The target is a histidine kinase/HSP90-like ATPase domain-containing protein from a Clostridiales bacterium, possibly a single domain of it: MKNRSEIRMPAGAGNILPLRLFFSGMATRAGLDVDDIEDVKAAVSEACVLLMAGAGGGELRITVESGDGLWAECAVEGYEEETFDADAAGMSRIILEALADEADFFDRDGKTERLSFKFRTRV

The starting binder is an antibody Fv, with each chain numbered sequentially: VH: QVQLQESGPGLVQPSQSLSITCTVSGFSLTRHSVHWVRQSPGKGLEWLGVIYFGELTFYNAAFISRLSISKDNSKSQVFFKMNSLQTNDTAIYFCVRITYDEDQKAYWGQGTLVTVSA VL: DVLMTQTPLSLPVSLGDQASISCRSSQTRRPKKIRLLLEWYLQKPGQSPKLLIYKASNRASGVPDRFSGSGSGTDFTLKISRVEAADLGVYYCFQMGSIPFTFGGGTKLEIK

Folding the sequences together gives this model.
Amino acid sequence: MKNRSEIRMPAGAGNILPLRLFFSGMATRAGLDVDDIEDVKAAVSEACVLLMAGAGGGELRITVESGDGLWAECAVEGYEEETFDADAAGMSRIILEALADEADFFDRDGKTERLSFKFRTRV
Amino acid sequence: QVQLQESGPGLVQPSQSLSITCTVSGFSLTRHSVHWVRQSPGKGLEWLGVIYFGELTFYNAAFISRLSISKDNSKSQVFFKMNSLQTNDTAIYFCVRITYDEDQKAYWGQGTLVTVSA
Amino acid sequence: DVLMTQTPLSLPVSLGDQASISCRSSQTRRPKKIRLLLEWYLQKPGQSPKLLIYKASNRASGVPDRFSGSGSGTDFTLKISRVEAADLGVYYCFQMGSIPFTFGGGTKLEIK
Repeated sequence: MKNRSEIRMPAGAGNILPLRLFFSGMATRAGLDVDDIEDVKAAVSEACVLLMAGAGGGELRITVESGDGLWAECAVEGYEEETFDADAAGMSRIILEALADEADFFDRDGKTERLSFKFRTRV
Repeated sequence: QVQLQESGPGLVQPSQSLSITCTVSGFSLTRHSVHWVRQSPGKGLEWLGVIYFGELTFYNAAFISRLSISKDNSKSQVFFKMNSLQTNDTAIYFCVRITYDEDQKAYWGQGTLVTVSA
Repeated sequence: DVLMTQTPLSLPVSLGDQASISCRSSQTRRPKKIRLLLEWYLQKPGQSPKLLIYKASNRASGVPDRFSGSGSGTDFTLKISRVEAADLGVYYCFQMGSIPFTFGGGTKLEIK
């Protein structure tokens, strides 16, 4: 376990930009190149869209480990509403699976409540 | 069943703002997203932006300084507003719903022609 | 921005011919994100575009099996095994893997 950080914040669209900035710094620290850093920022955005599509509020919990590459786990807690944007969720899942070297999803009742992704350094 | 219909001004003068309303039926804006696309002779088809749940929006960077997308879920309406029009903004404007399930479908409105002319 | 380059711009055919339309993505890193969200549309005169193919190779509901899509890496192809009059119009590829989402320039399929 290299450098491990945790962030908690309200689940809201306004928090995507701060998270992108944070992950950009963590990805730089993990030794990812410029193109991979942009992919990490994109993955963070898609993870947020996917988790918030089913949350209808609540709290985002983000764990990041940087070292030999970057690993993240993202979850939403305190789900409150029956709203669910299936179009956003479907697209975001596909994009995240395509961007990351590894991506895993944990669904409850057809909605993703937790996910993880990993970006390796290039060999 | 699923339908989208654009309603716009037709003619706009340069430097003015464009407002288009997309009225949807057969689906809920709380569960589905709406994209905006335009088609012009000079640039073909251009994706302009999308609005998701909770008014989360993403815009094409070329338009982000003058484009705003919003919605009213209770009225089943999505609103497109673009400022500072120029003659090269003359195009047919579409609202579009695209699903991402196992049987992907795309639903396009008929489009509304907007002409920018002095 | 991901550039989608279509060739040819115009494709004259006789009815019953096979047609092949190419679309190339400028996204060389992680090209899977483009392939998984790569679509083909047909637009007939005076109509909105209609979805033919999604995920590069899956036919949309109601699309005849004479249409087939393929591709890997950055290169994608739409084939029509036996062109019919109803197939005439402009074909566009479209990627939704990277914002801004982008269309190809179009290929007009027309009778020679």

The site centres on a helical stretch of the target that runs from A86 and D87 through M91, I94 and I95 to L99. Heavy-chain CDR-H1 meets its polar beginning, CDR-H2 covers neighbouring V49, M52 and A53, and CDR-H3 and the light chain lie along its hydrophobic face. Light-chain CDR-L1 also reaches the target's acidic D35, D36, D39 and D101.

Nothing here is measured: every structure is computed, and each effect is judged from the predicted interface. Each candidate is compared with the template, the best design up to that point.

The first candidate carries heavy-chain Y100→I, in CDR-H3, where the tyrosine rests on the target's G90, M91 and I94. The predicted verdict is a gain, and this becomes the template. Isoleucine keeps G90 and M91, with less hold on I94. Elsewhere, heavy-chain S33 gains a hydrogen bond to target D85, and light-chain R29 loses its salt bridge to target D35. A compact hydrophobic side chain plausibly suits this face, though the contacts do not clearly explain the improvement.

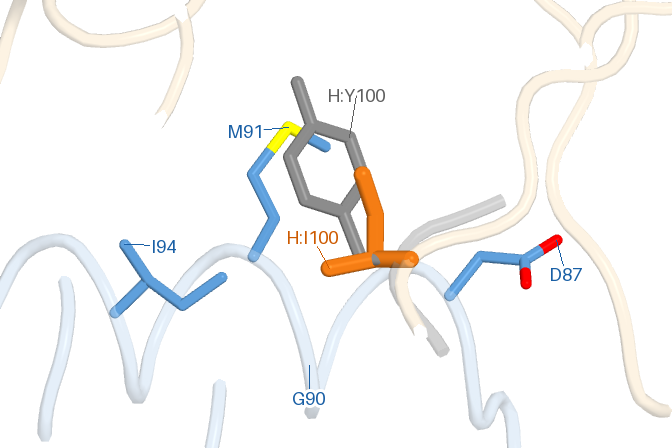
Heavy-chain Y100→I beside target D87, G90, M91 and I94, with the old side chain gray, the new one orange and the target's residues blue. Throughout, dashed lines are the polar contacts of just the one model drawn; the text goes by what most predictions agree on, which may be fewer bonds.

Heavy-chain Q104→R alters a CDR-H3 residue that has no consistent contact with the target. Predicted affinity stands about level with that of the template, which is kept. The arginine finds no partner either, so its charge probably sits too far from the target to matter.

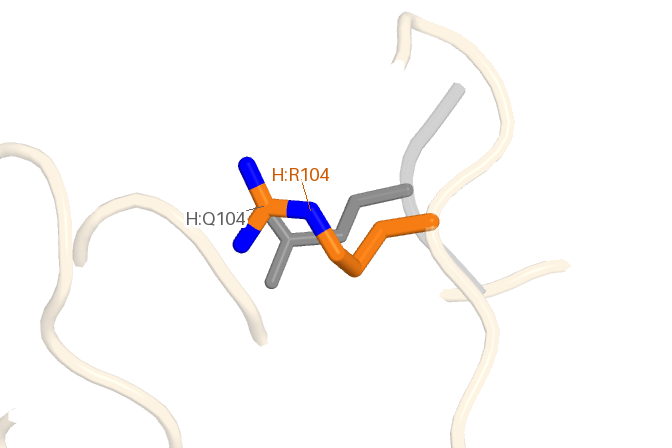
Heavy-chain Q104→R, with no target residue near enough to draw.

Heavy-chain Y52→T replaces a CDR-H2 tyrosine that lies against the target's V49 and A88. The binder bearing it is predicted to underperform the template by a wide margin. The pose shifts, and threonine only grazes target E46 and I95. Heavy-chain S33 and H35 now touch target M91, but heavy-chain H32 and S33 lose their hydrogen bonds to target D87 and D85, and heavy-chain F53 leaves target M52. Threonine seems too short to fill the space that keeps these loops seated.

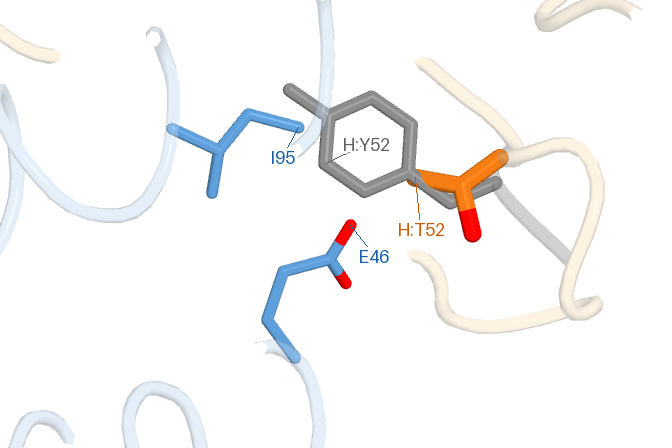
Heavy-chain Y52→T with target E46 and I95, the old binder laid onto the new pose.

Heavy-chain Y52→F removes only the hydroxyl from the same ring over target V49 and A88. With it in the sequence, affinity is expected to be much lower. The prediction settles on no reliable pose, so there are no new contacts to read. The ring alone appears insufficient, although the tyrosine shows no hydrogen bond to the target that would explain why.

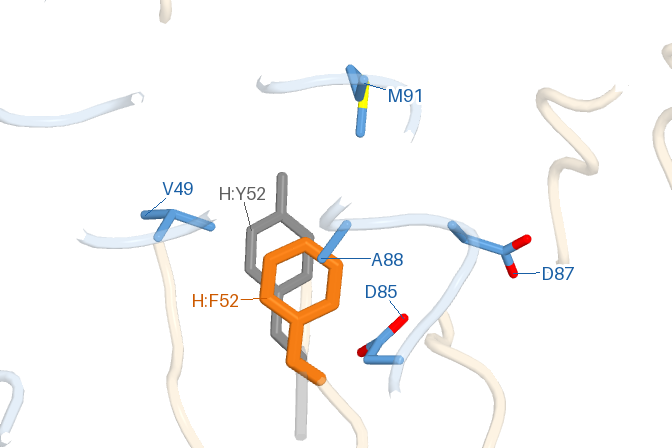
Heavy-chain Y52→F laid onto the template's pose, among target V49, D85, D87, A88 and M91.

The next candidate pairs heavy-chain Y52→R with heavy-chain Q104→M, changing both the tyrosine on target V49 and A88 and the glutamine that lacks a partner. The computed verdict is a loss. Arginine keeps A88 but not V49, methionine makes no lasting contact, and light-chain K33 comes off target L99. Position 52 is the likelier cause, given where it sits, but the two mutations are not separated.

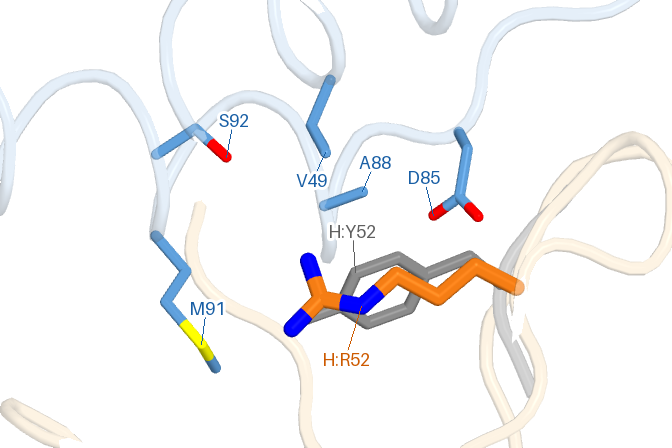
Heavy-chain Y52→R near target V49, D85, A88, M91 and S92.

Heavy-chain Y52→S puts a small hydroxyl-bearing residue in place of the ring that covers target V49 and A88. Modelled affinity falls far below that of the template, and no dependable pose emerges. Taken together, the substitutions suggest that this position needs both reach and a polar tip. Serine and threonine lack the first, phenylalanine lacks the second, and arginine, which has both but no aromatic ring, belongs to the candidate that loses least.

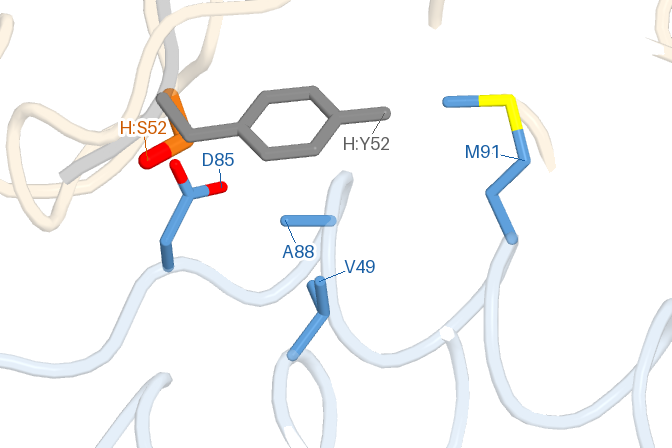
Heavy-chain Y52→S laid onto the template's pose, near target V49, D85, A88 and M91.

Light-chain R30→L changes a well-connected CDR-L1 residue. The arginine forms salt bridges with target D36, D39 and D101, hydrogen-bonds to the backbone of L99 and leans on L99 and F119, while sitting near the like charge of R122. The leucine variant is predicted to perform much like the template, which stays. Leucine holds no stable contact. Light-chain R29 switches from target D36 to D35, light-chain P31 meets target A98 and heavy-chain I100 reaches target I94, while light-chain K33 and F101 lose target L99 and M91. The salt bridges may be worth little once the cost of shedding water and the repulsion from R122 are paid.

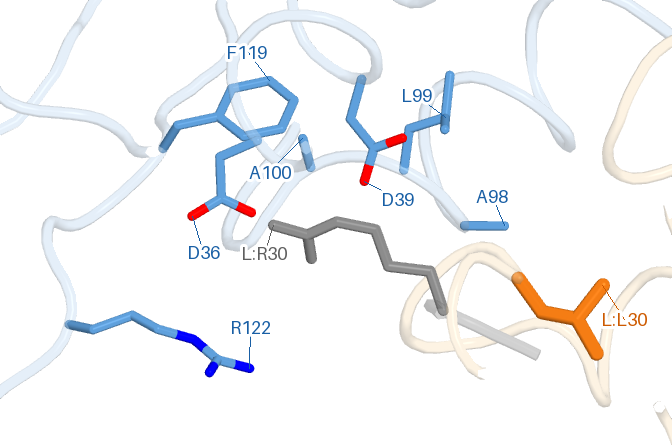
Light-chain R30→L with target D36, D39, A98, L99, A100, F119 and R122.

Heavy-chain I100→N swaps the isoleucine on target G90 and M91 for a polar residue of similar size. With asparagine in place, predicted affinity is much lower. It touches G90 and hydrogen-bonds to its backbone, but gives up M91. The hydrogen bond is probably poor compensation for uncovering a hydrophobic surface.

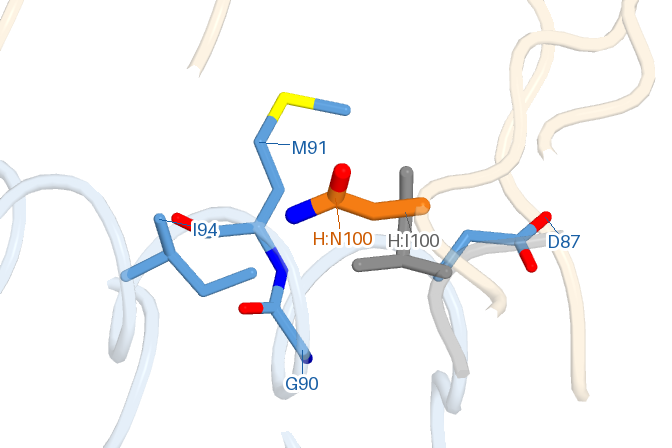
Heavy-chain I100→N beside target D87, G90, M91 and I94.

Heavy-chain R31→N comes together with light-chain L37→V. The CDR-H1 arginine makes a backbone-to-backbone hydrogen bond with target A86, and the CDR-L1 leucine lies on target M91, I94 and I95. The predicted verdict is a gain, and both mutations enter the template. Asparagine preserves the backbone bond, while valine touches target A98 instead of leucine's partners. Heavy-chain R97 and I98 gain packing on target D87 and M91. Light-chain K33 moves from target L99 to A98, and light-chain R30 and L36 stop packing on target L99 and I94. The smaller valine may let the loops settle differently along the helix, but neither mutation can be credited alone.

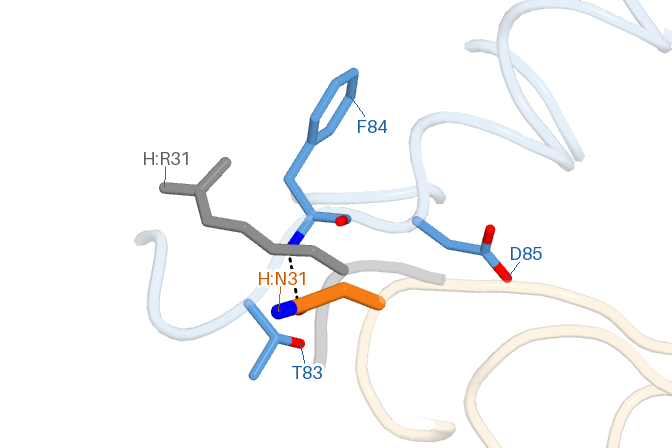
Heavy-chain R31→N near target T83, F84 and D85.

Heavy-chain H35→I is combined with light-chain M96→P. The CDR-H1 histidine just brushes target M91, and the CDR-L3 methionine presses on M91 and I94. Predicted affinity stands far below that of the template, with no trustworthy pose. Proline could distort CDR-L3 and remove hydrophobic cover, or isoleucine could disturb the floor of the binding site; the pair does not tell which.

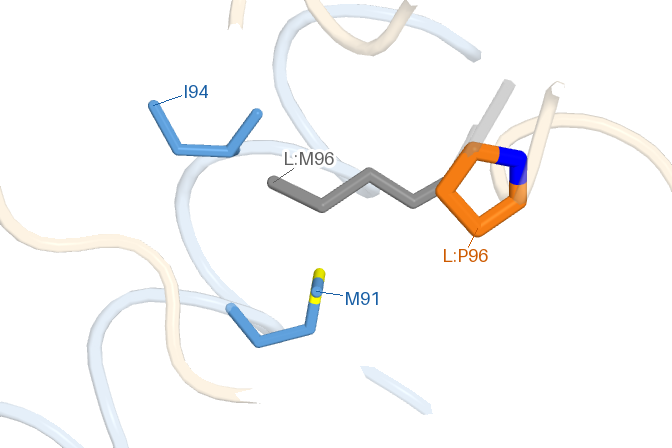
Light-chain M96→P beside target M91 and I94.

Heavy-chain I100→Y restores the original residue where isoleucine now contacts target G90, M91 and I94. This binder is predicted to outperform the template and replaces it. Tyrosine covers the same residues and extends to target D87. Heavy-chain N31 gains target T83, heavy-chain H35 gains target M91 and light-chain K55 gains target I94, while heavy-chain I98 loses M91. Since isoleucine is preferred in the starting background, the better choice apparently depends on the residues at heavy-chain 31 and light-chain 37. Both side chains offer the hydrophobic surface that asparagine lacks.

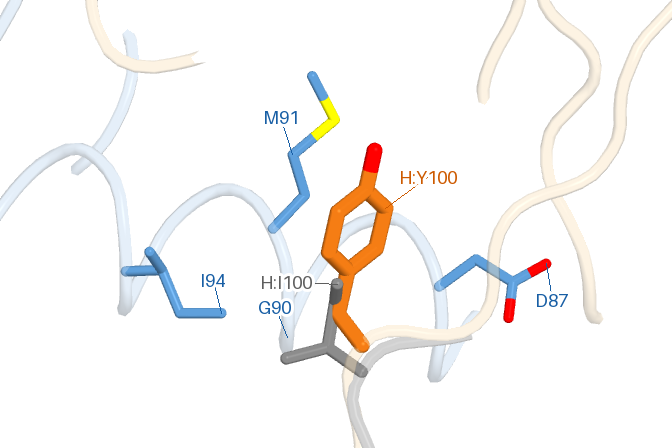
Heavy-chain I100→Y against target D87, G90, M91 and I94.

Light-chain V37→W enlarges the valine that touches target A98. With tryptophan there, affinity is expected to drop sharply. The ring reaches target I94 as well as A98, but light-chain L36 loses target E97 and A98, and light-chain K55 loses I94. Its bulk probably pushes these neighbours off the helix.

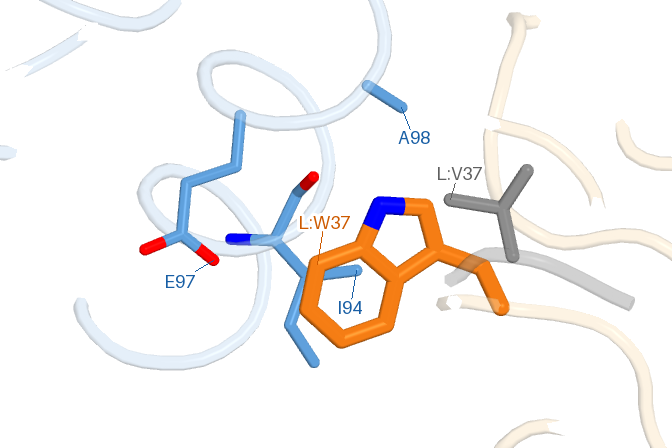
Light-chain V37→W with target I94, E97 and A98.

Light-chain R29→S removes a CDR-L1 arginine that forms salt bridges with target D35 and D39 and lies against D35 and the like-charged R122. The computed verdict is a loss. Serine hydrogen-bonds to target D33 instead. Light-chain R30 shifts toward target D101, R120 and R122, losing its bonds to D39 and the L99 backbone and its contact with A100. R29 thus seems both to pair with the acidic patch and to keep its neighbour in position.

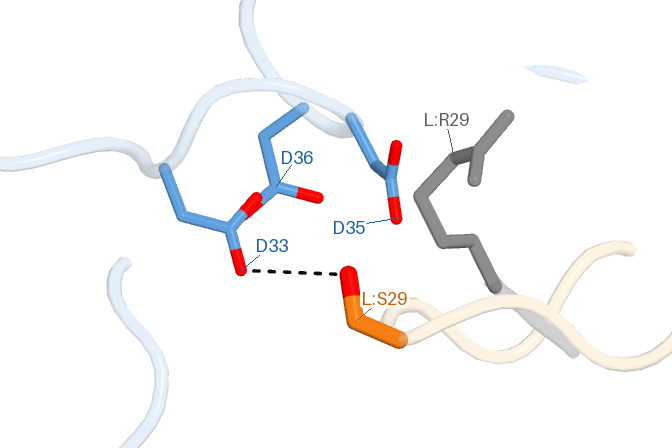
Light-chain R29→S with target D33, D35 and D36, the old binder laid onto the new pose.

Heavy-chain N31→F replaces the asparagine that touches target T83 and bonds, backbone to backbone, with A86. Predicted affinity stands below that of the template. Phenylalanine keeps both interactions, while heavy-chain L56 gains target A13 and light-chain R30 gains a salt bridge to target D101. These contacts do not explain the decline, though a large nonpolar ring may be poorly suited to this polar edge.

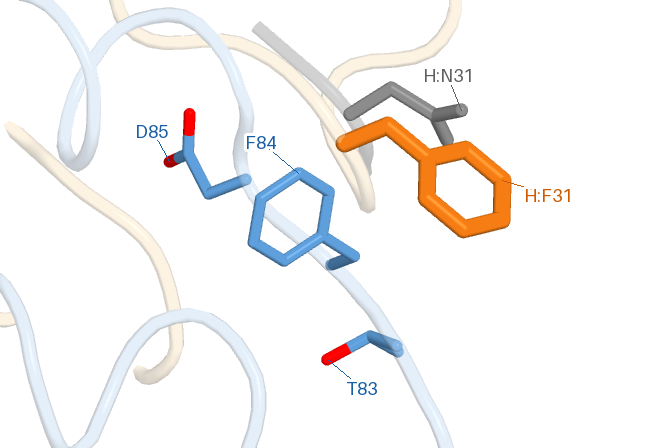
Heavy-chain N31→F near target T83, F84 and D85.

The best design overall differs from the start only by heavy-chain R31→N and light-chain L37→V, with heavy-chain position 100 back at tyrosine. It is predicted to bind far better than the start, through a confidently modelled interface: VH: QVQLQESGPGLVQPSQSLSITCTVSGFSLTNHSVHWVRQSPGKGLEWLGVIYFGELTFYNAAFISRLSISKDNSKSQVFFKMNSLQTNDTAIYFCVRITYDEDQKAYWGQGTLVTVSA VL: DVLMTQTPLSLPVSLGDQASISCRSSQTRRPKKIRLVLEWYLQKPGQSPKLLIYKASNRASGVPDRFSGSGSGTDFTLKISRVEAADLGVYYCFQMGSIPFTFGGGTKLEIK

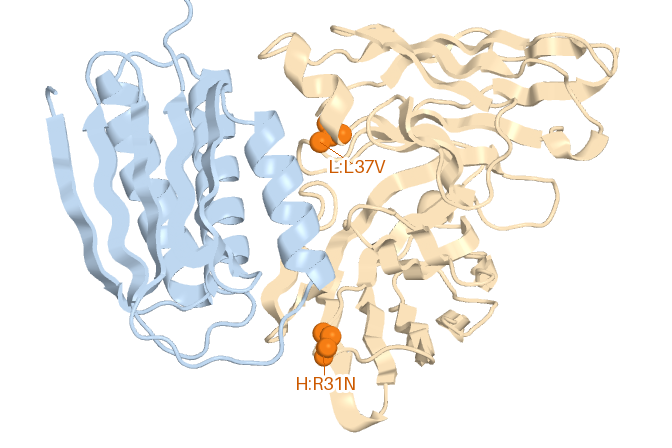
The final complex, with the target pale blue, the binder pale orange and the side chains that differ from the start as orange spheres.

Against this target, the predictions favor hydrophobic cover over its G90, M91 and I94. Heavy-chain 100 supplies this with tyrosine or isoleucine, depending on its surroundings, alongside light-chain M96 and F101. They favor tyrosine at heavy-chain 52, over target V49 and A88, above every replacement tried. Heavy-chain H32, S33, F53 and R97 engage target D85 and D87 in the best design, though none is tested by mutation.

At the edges, the predictions favor asparagine at heavy-chain 31 together with a small valine at light-chain 37, and arginine at light-chain 29 facing target D35 and D39. Light-chain 30 and heavy-chain 104 appear more tolerant. The predictions disfavor a small polar residue at heavy-chain 100, large aromatics at heavy-chain 31 or light-chain 37, and the pairing of heavy-chain H35→I with light-chain M96→P.